Target, an ASCH domain-containing protein from Sphingomonadales: MVALSFKGQFAAPILAGTKRQTVRVQRKRPPRAGEPIQLYVGMRTKHCRKIMPDPICTEVCLIMITVDADHPELIAGITFDNRTHLGNVAIERFAVADGFAASEGTSARRAMGNFWMRHHGAGQFIGHVIRWEPN

Starting antibody Fv: VH: QLQLQESGPGLVKPSETLTLTCTVSGGSVSDNDYAWVWIRQPPGKGLEWIGHIAHAGSTEYNPSLKSRVTVSVDTSKNQFSLKLNSVAATDTALYYCARMVIDFFTQWIDIWGQGTLVTVSS VL: QSALTQPASVSGSPGQSITISCTGTSSEIGYGDSVSWYQQHPGKAPELMIYKVSNRPSGVSDRFSGSKSGNTASLTISGLQAEDEADYYCSSRLSFLIEVFGGGTKLTVL

Here is the predicted structure of the unmutated complex.
Amino acid sequence: MVALSFKGQFAAPILAGTKRQTVRVQRKRPPRAGEPIQLYVGMRTKHCRKIMPDPICTEVCLIMITVDADHPELIAGITFDNRTHLGNVAIERFAVADGFAASEGTSARRAMGNFWMRHHGAGQFIGHVIRWEPN
Amino acid sequence: QLQLQESGPGLVKPSETLTLTCTVSGGSVSDNDYAWVWIRQPPGKGLEWIGHIAHAGSTEYNPSLKSRVTVSVDTSKNQFSLKLNSVAATDTALYYCARMVIDFFTQWIDIWGQGTLVTVSS
Amino acid sequence: QSALTQPASVSGSPGQSITISCTGTSSEIGYGDSVSWYQQHPGKAPELMIYKVSNRPSGVSDRFSGSKSGNTASLTISGLQAEDEADYYCSSRLSFLIEVFGGGTKLTVL
């Protein structure tokens, strides 16, 4: 059973069901659809707590996020399982679902792009998106 | 307003190939946020998904029809097409083209054409 | 026909609430949120009523609601009206990017 750790700010949206996904680096043993997953705040610390009763994992896909410093929205593309290339509306929705928000002058896509640029740099990020049923 | 219009023959002989075309107006068949879909409905029966094509040329088909069906896009004419090989009487149906919204784990049809009846008869 | 399972017919009186069920496998219904509902009046093309289990497109009355529990999705119509008499189809994913429809439910308003 796979366990995932989150920052405390994500506990409320996870419990409310507004955040039902996370993007993680590629793992040797990713979760599978149909199996329960464990969601914690502060995993491997004294303050570790479970966010909700263990939800069922519903989707796991390979994801490629392409970040291009010269692209107006920074996120140049998102592709699932090497087949499904998201359009512009779907990329914006993905960024919102991943916890980014639009603000004046900045789309959720660009906010996500800024975060990726800062933490991962330009290029291609390859990993998994993991979704679950809300509580 | 986006509109979809089916065109093609109303009568096809058994063992021949059915070809239908859908003309998209008020939007672009090249929009990556959508896929372009064929659905059929035999007289007095339910809806059956045939298949779709996305802008990048990605196709998915109903497994029961996959050996006989091809869906294609012509971006220069803003059209997409259905080819169904080796038709039989059981392929007699009302054929719809439709637009499908694609999200990364889900999809749904938001706009339907009016449908065109195709009869397979000797 | 491999399809999602719907009752063949349901009926109700004006003002009542009715529910149409749609049952599939865990991969078709239980996991994810790919369930949609379509209304088809006689001689007309289908029209989207509910997508992603419970979302209404703009212009669809809030009398229509969707939900799911386990492997069963439900369309609920409250305040039943004569114009709600139609065929109703659920749909969901058969597998990644492949769709399947339910067999359809004829709603009669008495």
């Amino acid at each position: 059973m796979v366990a995932l750790s989150f920052k405390g700010q994500f506990a409320a949206p996870i419990l409310a069901g507004t955040k039902r996904q996370t993007v993680r680096v590629q793992r040797k043993r990713p979760p599978r659809a149909g199996e329960p997953i464990q969601l914690y705040v502060g995993m491997r610390t004294k303050h570790c707590r479970k966010i909700m009763p263990d939800p069922i994992c519903t989707e796991v896909c390979l994801i490629m996020i392409t970040v291009d410093a010269d692209h107006p929205e920074l996120i140049a593309g998102i592709t699932f399982d090497n087949r499904t290339h998201l359009g512009n509306v779907a990329i914006e929705r993905f960024a919102v679902a991943d916890g980014f928000a639009a603000s004046e002058g900045t789309s959720a896509r660009r906010a996500m792009g800024n975060f990726w640029m800062r933490h991962h740099g330009a290029g291609q990020f390859i990993g998994h998106v993991i979704r679950w049923e809300p509580n | 307003q986006l509109q979809l219009q089916e065109s093609g023959p109303g009568l096809v002989k058994p063992s021949e190939t059915l070809t239908l075309t859908c003309t998209v107006s008020g939007g672009s068949v090249s929009d990556n946020d959508y896929a372009w879909v064929w659905i059929r409905q035999p007289p007095g029966k339910g809806l059956e998904w045939i298949g779709h094509i996305a802008h990048a040329g990605s196709t998915e088909y109903n497994p029961s029809l996959k050996s006989r069906v091809t869906v294609s896009v012509d971006t220069s004419k803003n059209q997409f097409s259905l080819k169904l090989n080796s038709v039989a009487a059981t392929d007699t149906a009302l054929y719809y083209c439709a637009r499908m919204v694609i999200d990364f784990f889900t999809q749904w049809i938001d706009i339907w054409g009016q449908g065109t009846l195709v009869t397979v008869s000797s | 026909q491999s399809a999602l399972t719907q009752p063949a017919s349901v009926s109700g009186s004006p003002g009542q609430s009715i529910t149409i069920s749609c049952t599939g496998t865990s991969s078709e219904i239980g996991y994810g949120d790919s369930v949609s509902w379509y209304q088809q009046h006689p001689g007309k093309a289908p029209e989207l009523m509910i997508y992603k289990v419970s979302n209404r497109p703009s212009g669809v009355s809030d009398r229509f609601s969707g939900s799911k529990s386990g492997n069963t999705a439900s369309l609920t119509i409250s305040g039943l009206q004569a114009e709600d008499e139609a065929d109703y189809y659920c749909s969901s994913r058969l597998s990644f990017l492949i769709e399947v429809f339910g067999g359809g439910t004829k709603l009669t308003v008495l």

The site spans target strand residues, including E59, F80, R83, H85 and R131, and the loop at G87, which leads into a helix bearing V89, R93 and F94. Binder residues carry H: or L: for the heavy or light chain, target residues have no prefix, and numbering is sequential along each chain. All structures and outcomes are computed rather than measured. Each variant is made from, and compared with, the best design so far, called the incumbent.

## Variant 1

H:W108Y with L:R93K is predicted to weaken binding. Originally, L:R93 forms a salt bridge with E59, while H:W108 only grazes the target's R93. The variant cannot be placed reliably. Lysine may reproduce arginine's pairing poorly, but neither edit is tested alone.

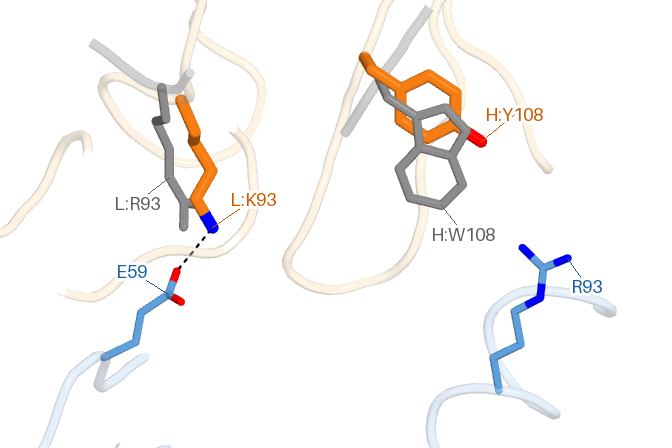
L:R93K and H:W108Y near E59 and R93, with old side chains gray, new ones orange and target residues blue. Only one of the repeated predictions is pictured each time, with dashes for its possible hydrogen bonds; the text counts only contacts that most of the models share.

## Variant 2

The pair H:N32D and H:E60L is inferior by the score. H:N32 lightly touches H85 and G87, and H:E60 makes a salt bridge with R83. The new geometry is uncertain, though leucine cannot preserve that charge pair.

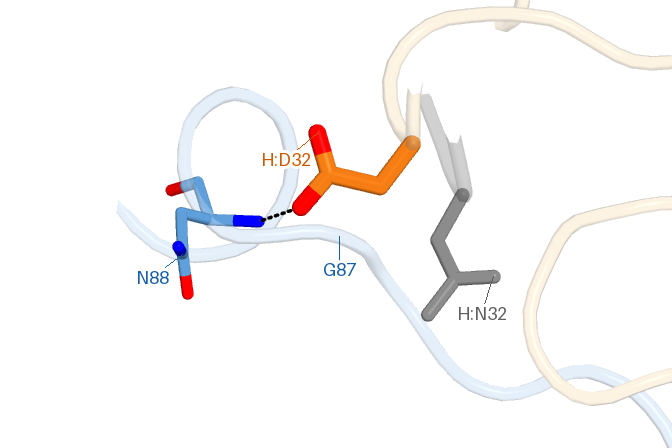
H:N32D beside target G87 and N88.

## Variant 3

H:N32Y with L:L97Y leaves predicted binding about the same, and the incumbent stays. Both positions previously made marginal contact. Now H:Y32 rests against H85, L86 and G87, while L:Y97 hydrogen-bonds to D81 and the F80 backbone. These richer contacts do not explain the absence of a gain.

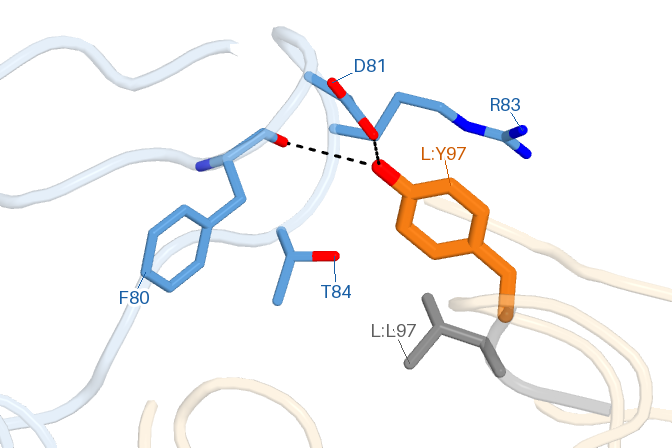
L:L97Y with target F80, D81, R83 and T84.

## Variant 4

H:D33H is predicted to destabilize the complex. This CDR-H1 aspartate hydrogen-bonds to the backbone of V89 and A90, near the start of the helix. Histidine yields no dependable arrangement; its ring may fit poorly where a short polar group approaches the main chain.

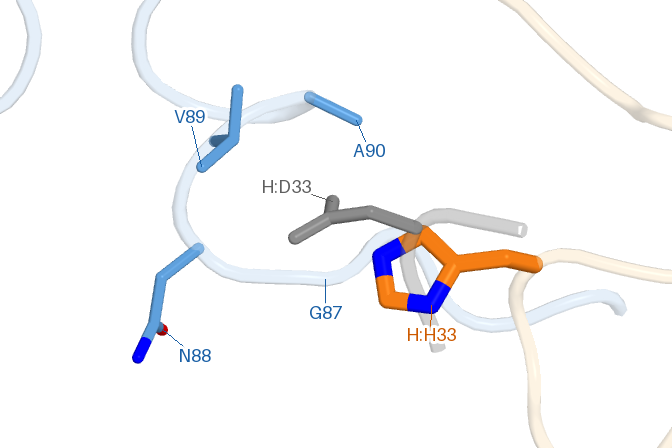
H:D33H beside target G87 through A90.

## Variant 5

Weaker binding is predicted for H:A54Y with L:Y31L. H:A54 has no persistent target contact, whereas L:Y31 lies against G34, I56 and T58. With the new contacts unresolved, either added bulk in CDR-H2 or lost aromatic surface in CDR-L1 could be responsible.

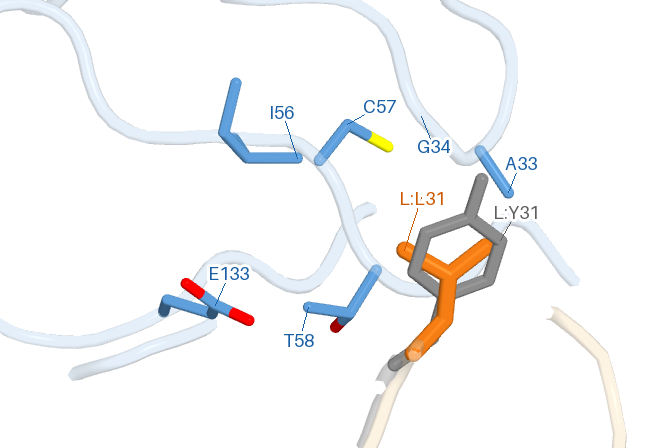
L:Y31L near target A33, G34, I56 and T58.

## Variant 6

Together, H:D33M and L:D33W are inferior by the score. Large hydrophobic groups replace the heavy-chain aspartate that bonds to the helix backbone and the light-chain one that pairs with R20 and R131. No trustworthy binding mode emerges, plausibly because these polar partners go unsatisfied.

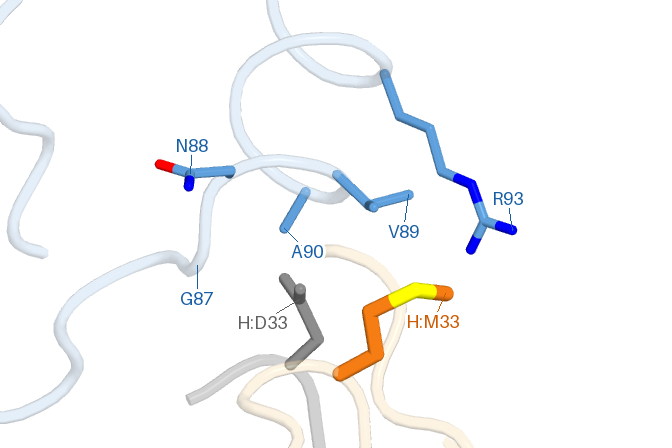
H:D33M near target G87, V89, A90 and R93.

## Variant 7

H:S58N with L:D33E is predicted to strengthen binding, and both edits enter the incumbent. Where serine only brushed R83, H:N58 rests against it and hydrogen-bonds to its backbone. L:E33 keeps the salt bridges to R20 and R131 with a longer side chain, and H:A56 gains contact with H85. Extra reach may help at either edited position.

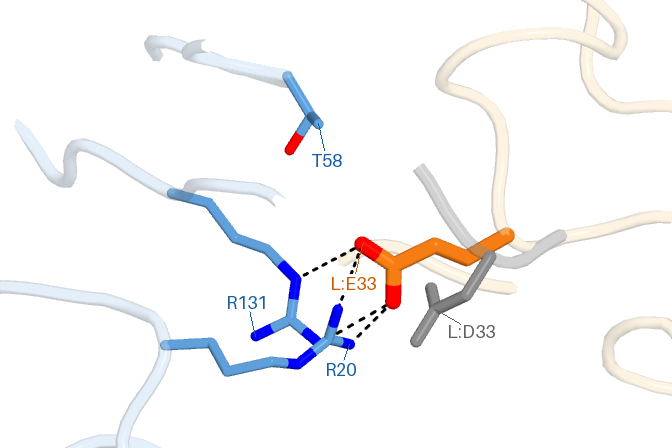
L:D33E with target R20, T58 and R131.

## Variant 8

H:D103K with H:F104Y is predicted to destabilize the complex greatly. In the incumbent's CDR-H3, H:D103 forms a salt bridge with R93, and H:F104 nestles among F80, R93, F94 and A97. The variant's placement is unreliable. Charge repulsion and a hydroxyl in largely nonpolar surroundings are both plausible costs.

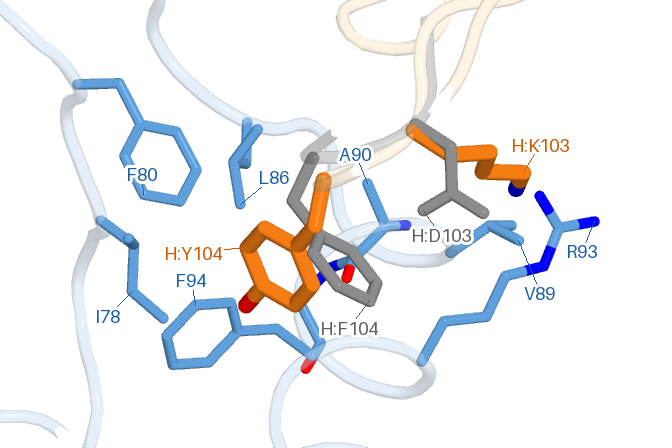
H:D103K and H:F104Y, laid onto the earlier pose, near target F80, L86, R93 and F94.

## Variant 9

By the score, H:F105Y is inferior. Phenylalanine contacts E59, C61, V129 and R131; tyrosine retains only R131. Elsewhere, H:F104 picks up R131 and H:A56 loses H85. The added hydroxyl apparently keeps the ring from seating against the strands.

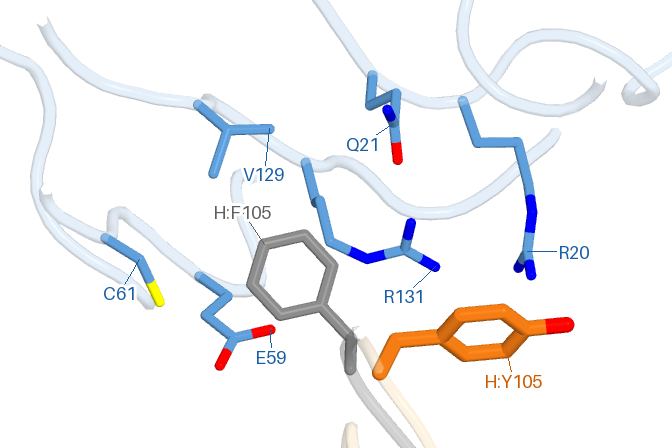
H:F105Y among target E59, C61, V129 and R131.

## Variant 10

Much weaker binding is predicted for H:N32F with H:F105L. The edits replace an amide lying against G87 and the ring covering C61 and V129, and the resulting complex is poorly defined. Leucine may cover that surface less well, although H:N32F could also contribute.

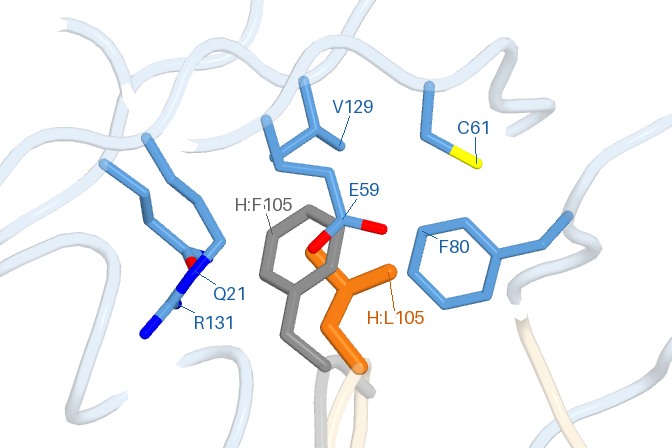
H:F105L near target E59, C61, F80 and V129.

## Variant 11

On its own, H:N32D is predicted to weaken binding. Asparagine sits against G87, while aspartate's contacts cannot be assigned. Their shapes are similar, so negative charge or loss of the amide donor is the likely cause. This edit may therefore also have hurt variant 2.

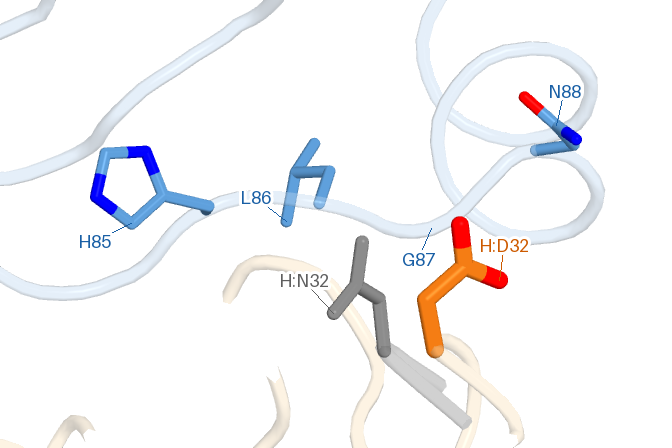
H:N32D alongside target H85 through N88.

## Variant 12

H:D33N is superior by the score and is carried forward. The incumbent's aspartate touches G87 and V89 and bonds to the A90 backbone. Asparagine stays against V89 but bonds to the backbone of N88 and V89. A similarly sized amide, able to donate as well as accept, seems to suit this spot better.

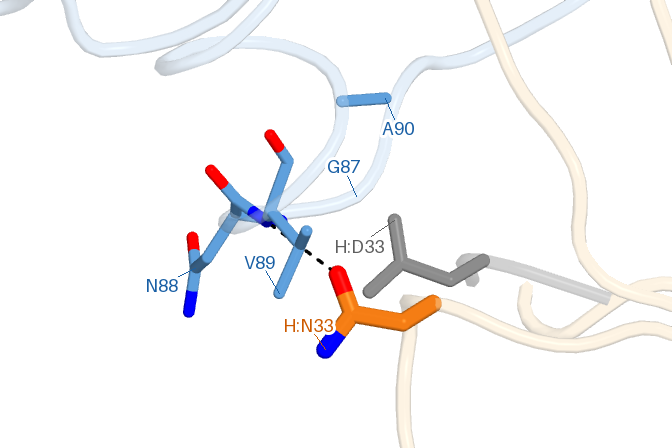
H:D33N with target G87, N88, V89 and A90.

## Variant 13

H:A56N with L:L97P is predicted to stabilize the complex, giving a new incumbent. H:N56 keeps alanine's contact with H85 and adds a hydrogen bond to it, while proline touches T84 more lightly than leucine did. H:F105 gains F80, and L:E33 loses its bridge to R131. The new bond or a stiffer CDR-L3 could account for the improvement.

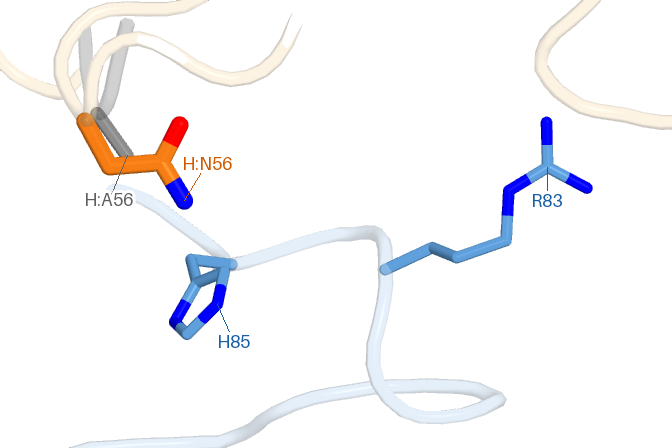
H:A56N beside target R83 and H85.

## Variant 14

The combination of H:N33R and H:N58Q is far inferior by the score. Both asparagines bond to target backbone, H:N33 at N88 and V89, and H:N58 at R83. No convincing arrangement appears for the longer side chains, either of which may overshoot its partners.

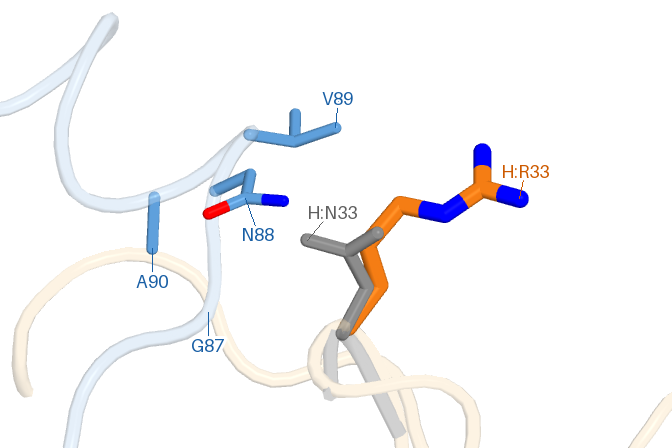
H:N33R, laid onto the earlier pose, near target G87 through A90.

## Variant 15

L:E33D with L:P97I is predicted to weaken binding. Aspartate retains the R20 salt bridge, and isoleucine leans on R83 where proline skimmed T84. These contacts offer no clear explanation; shorter reach or lost loop rigidity may matter.

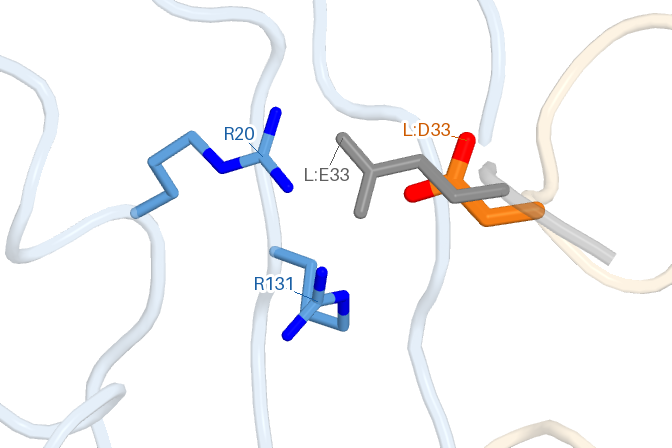
L:E33D with target R20 and R131.

## Variant 16

A large destabilization is predicted for H:N32Q with H:F105Y. The antibody adopts a different pose. H:N32 bonded to the backbone of G87 and N88, but glutamine bonds to that of K28 and R29. H:Y105 leaves the C61 and V129 patch for V25, W116, H120, F125 and the I126 backbone. The move suggests that the original site accommodates this pair poorly.

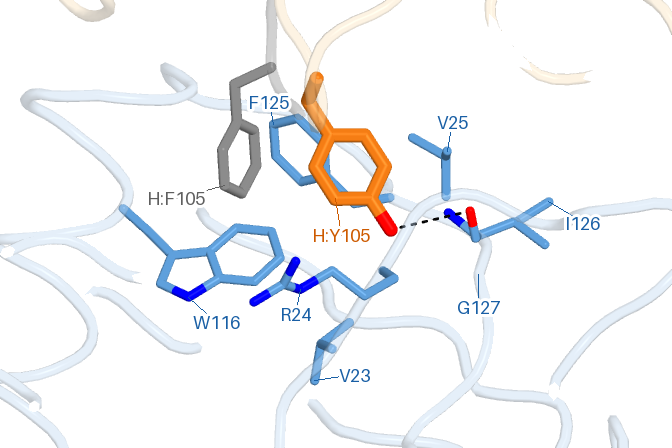
H:F105Y near target V25, W116, F125 and I126, with the old binder laid onto the new pose.

## Variant 17

H:N33I is predicted to weaken binding sharply. Isoleucine's branched, nonpolar side chain cannot reproduce asparagine's hydrogen bonds to the N88 and V89 backbone. Although the new contacts are uncertain, the result fits a need for a compact polar residue here.

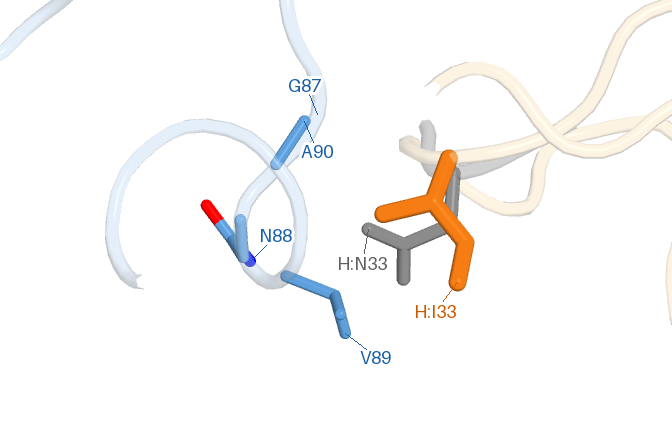
H:N33I, laid onto the earlier pose, beside target G87 through A90.

## What the target favors

The best design overall is variant 13: VH: QLQLQESGPGLVKPSETLTLTCTVSGGSVSDNNYAWVWIRQPPGKGLEWIGHIAHNGNTEYNPSLKSRVTVSVDTSKNQFSLKLNSVAATDTALYYCARMVIDFFTQWIDIWGQGTLVTVSS VL: QSALTQPASVSGSPGQSITISCTGTSSEIGYGESVSWYQQHPGKAPELMIYKVSNRPSGVSDRFSGSKSGNTASLTISGLQAEDEADYYCSSRLSFPIEVFGGGTKLTVL

It carries H:D33N, H:A56N, H:S58N, L:D33E and L:L97P. It is far superior to the start by the score, and its interface is predicted with confidence.

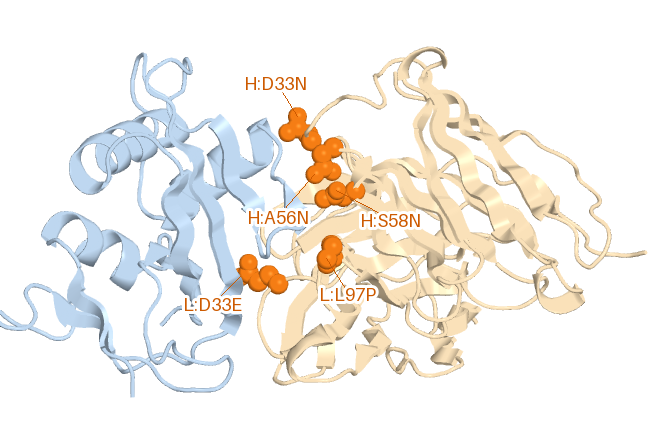
The final complex, with the target pale blue, the binder pale orange and side chains that differ from the start as orange spheres.

The predictions favor short amides along the target segment from R83 to V89. H:N32, H:N33 and H:N58 engage its backbone, and H:N56 bonds to H85. Single edits support asparagine at H:32 and H:33, whereas the evidence for H:N56 and H:N58, like that for L:E33 and L:P97, comes from pairs.

They also favor nonpolar aromatic rings in CDR-H3, with H:F104 against F80 and the helix, and H:F105 over C61 and V129. L:Y31 and L:F96 add contact at T58 and T84, respectively. Around these lie complementary charges: H:E60 with R83, H:D103 with R93, L:E33 with R20, and L:R93 with E59.

The predictions argue most directly against bulky or hydrophobic residues at H:33, aspartate at H:32 and tyrosine at H:105. Paired edits also caution against removing or reversing the salt-bridging charges.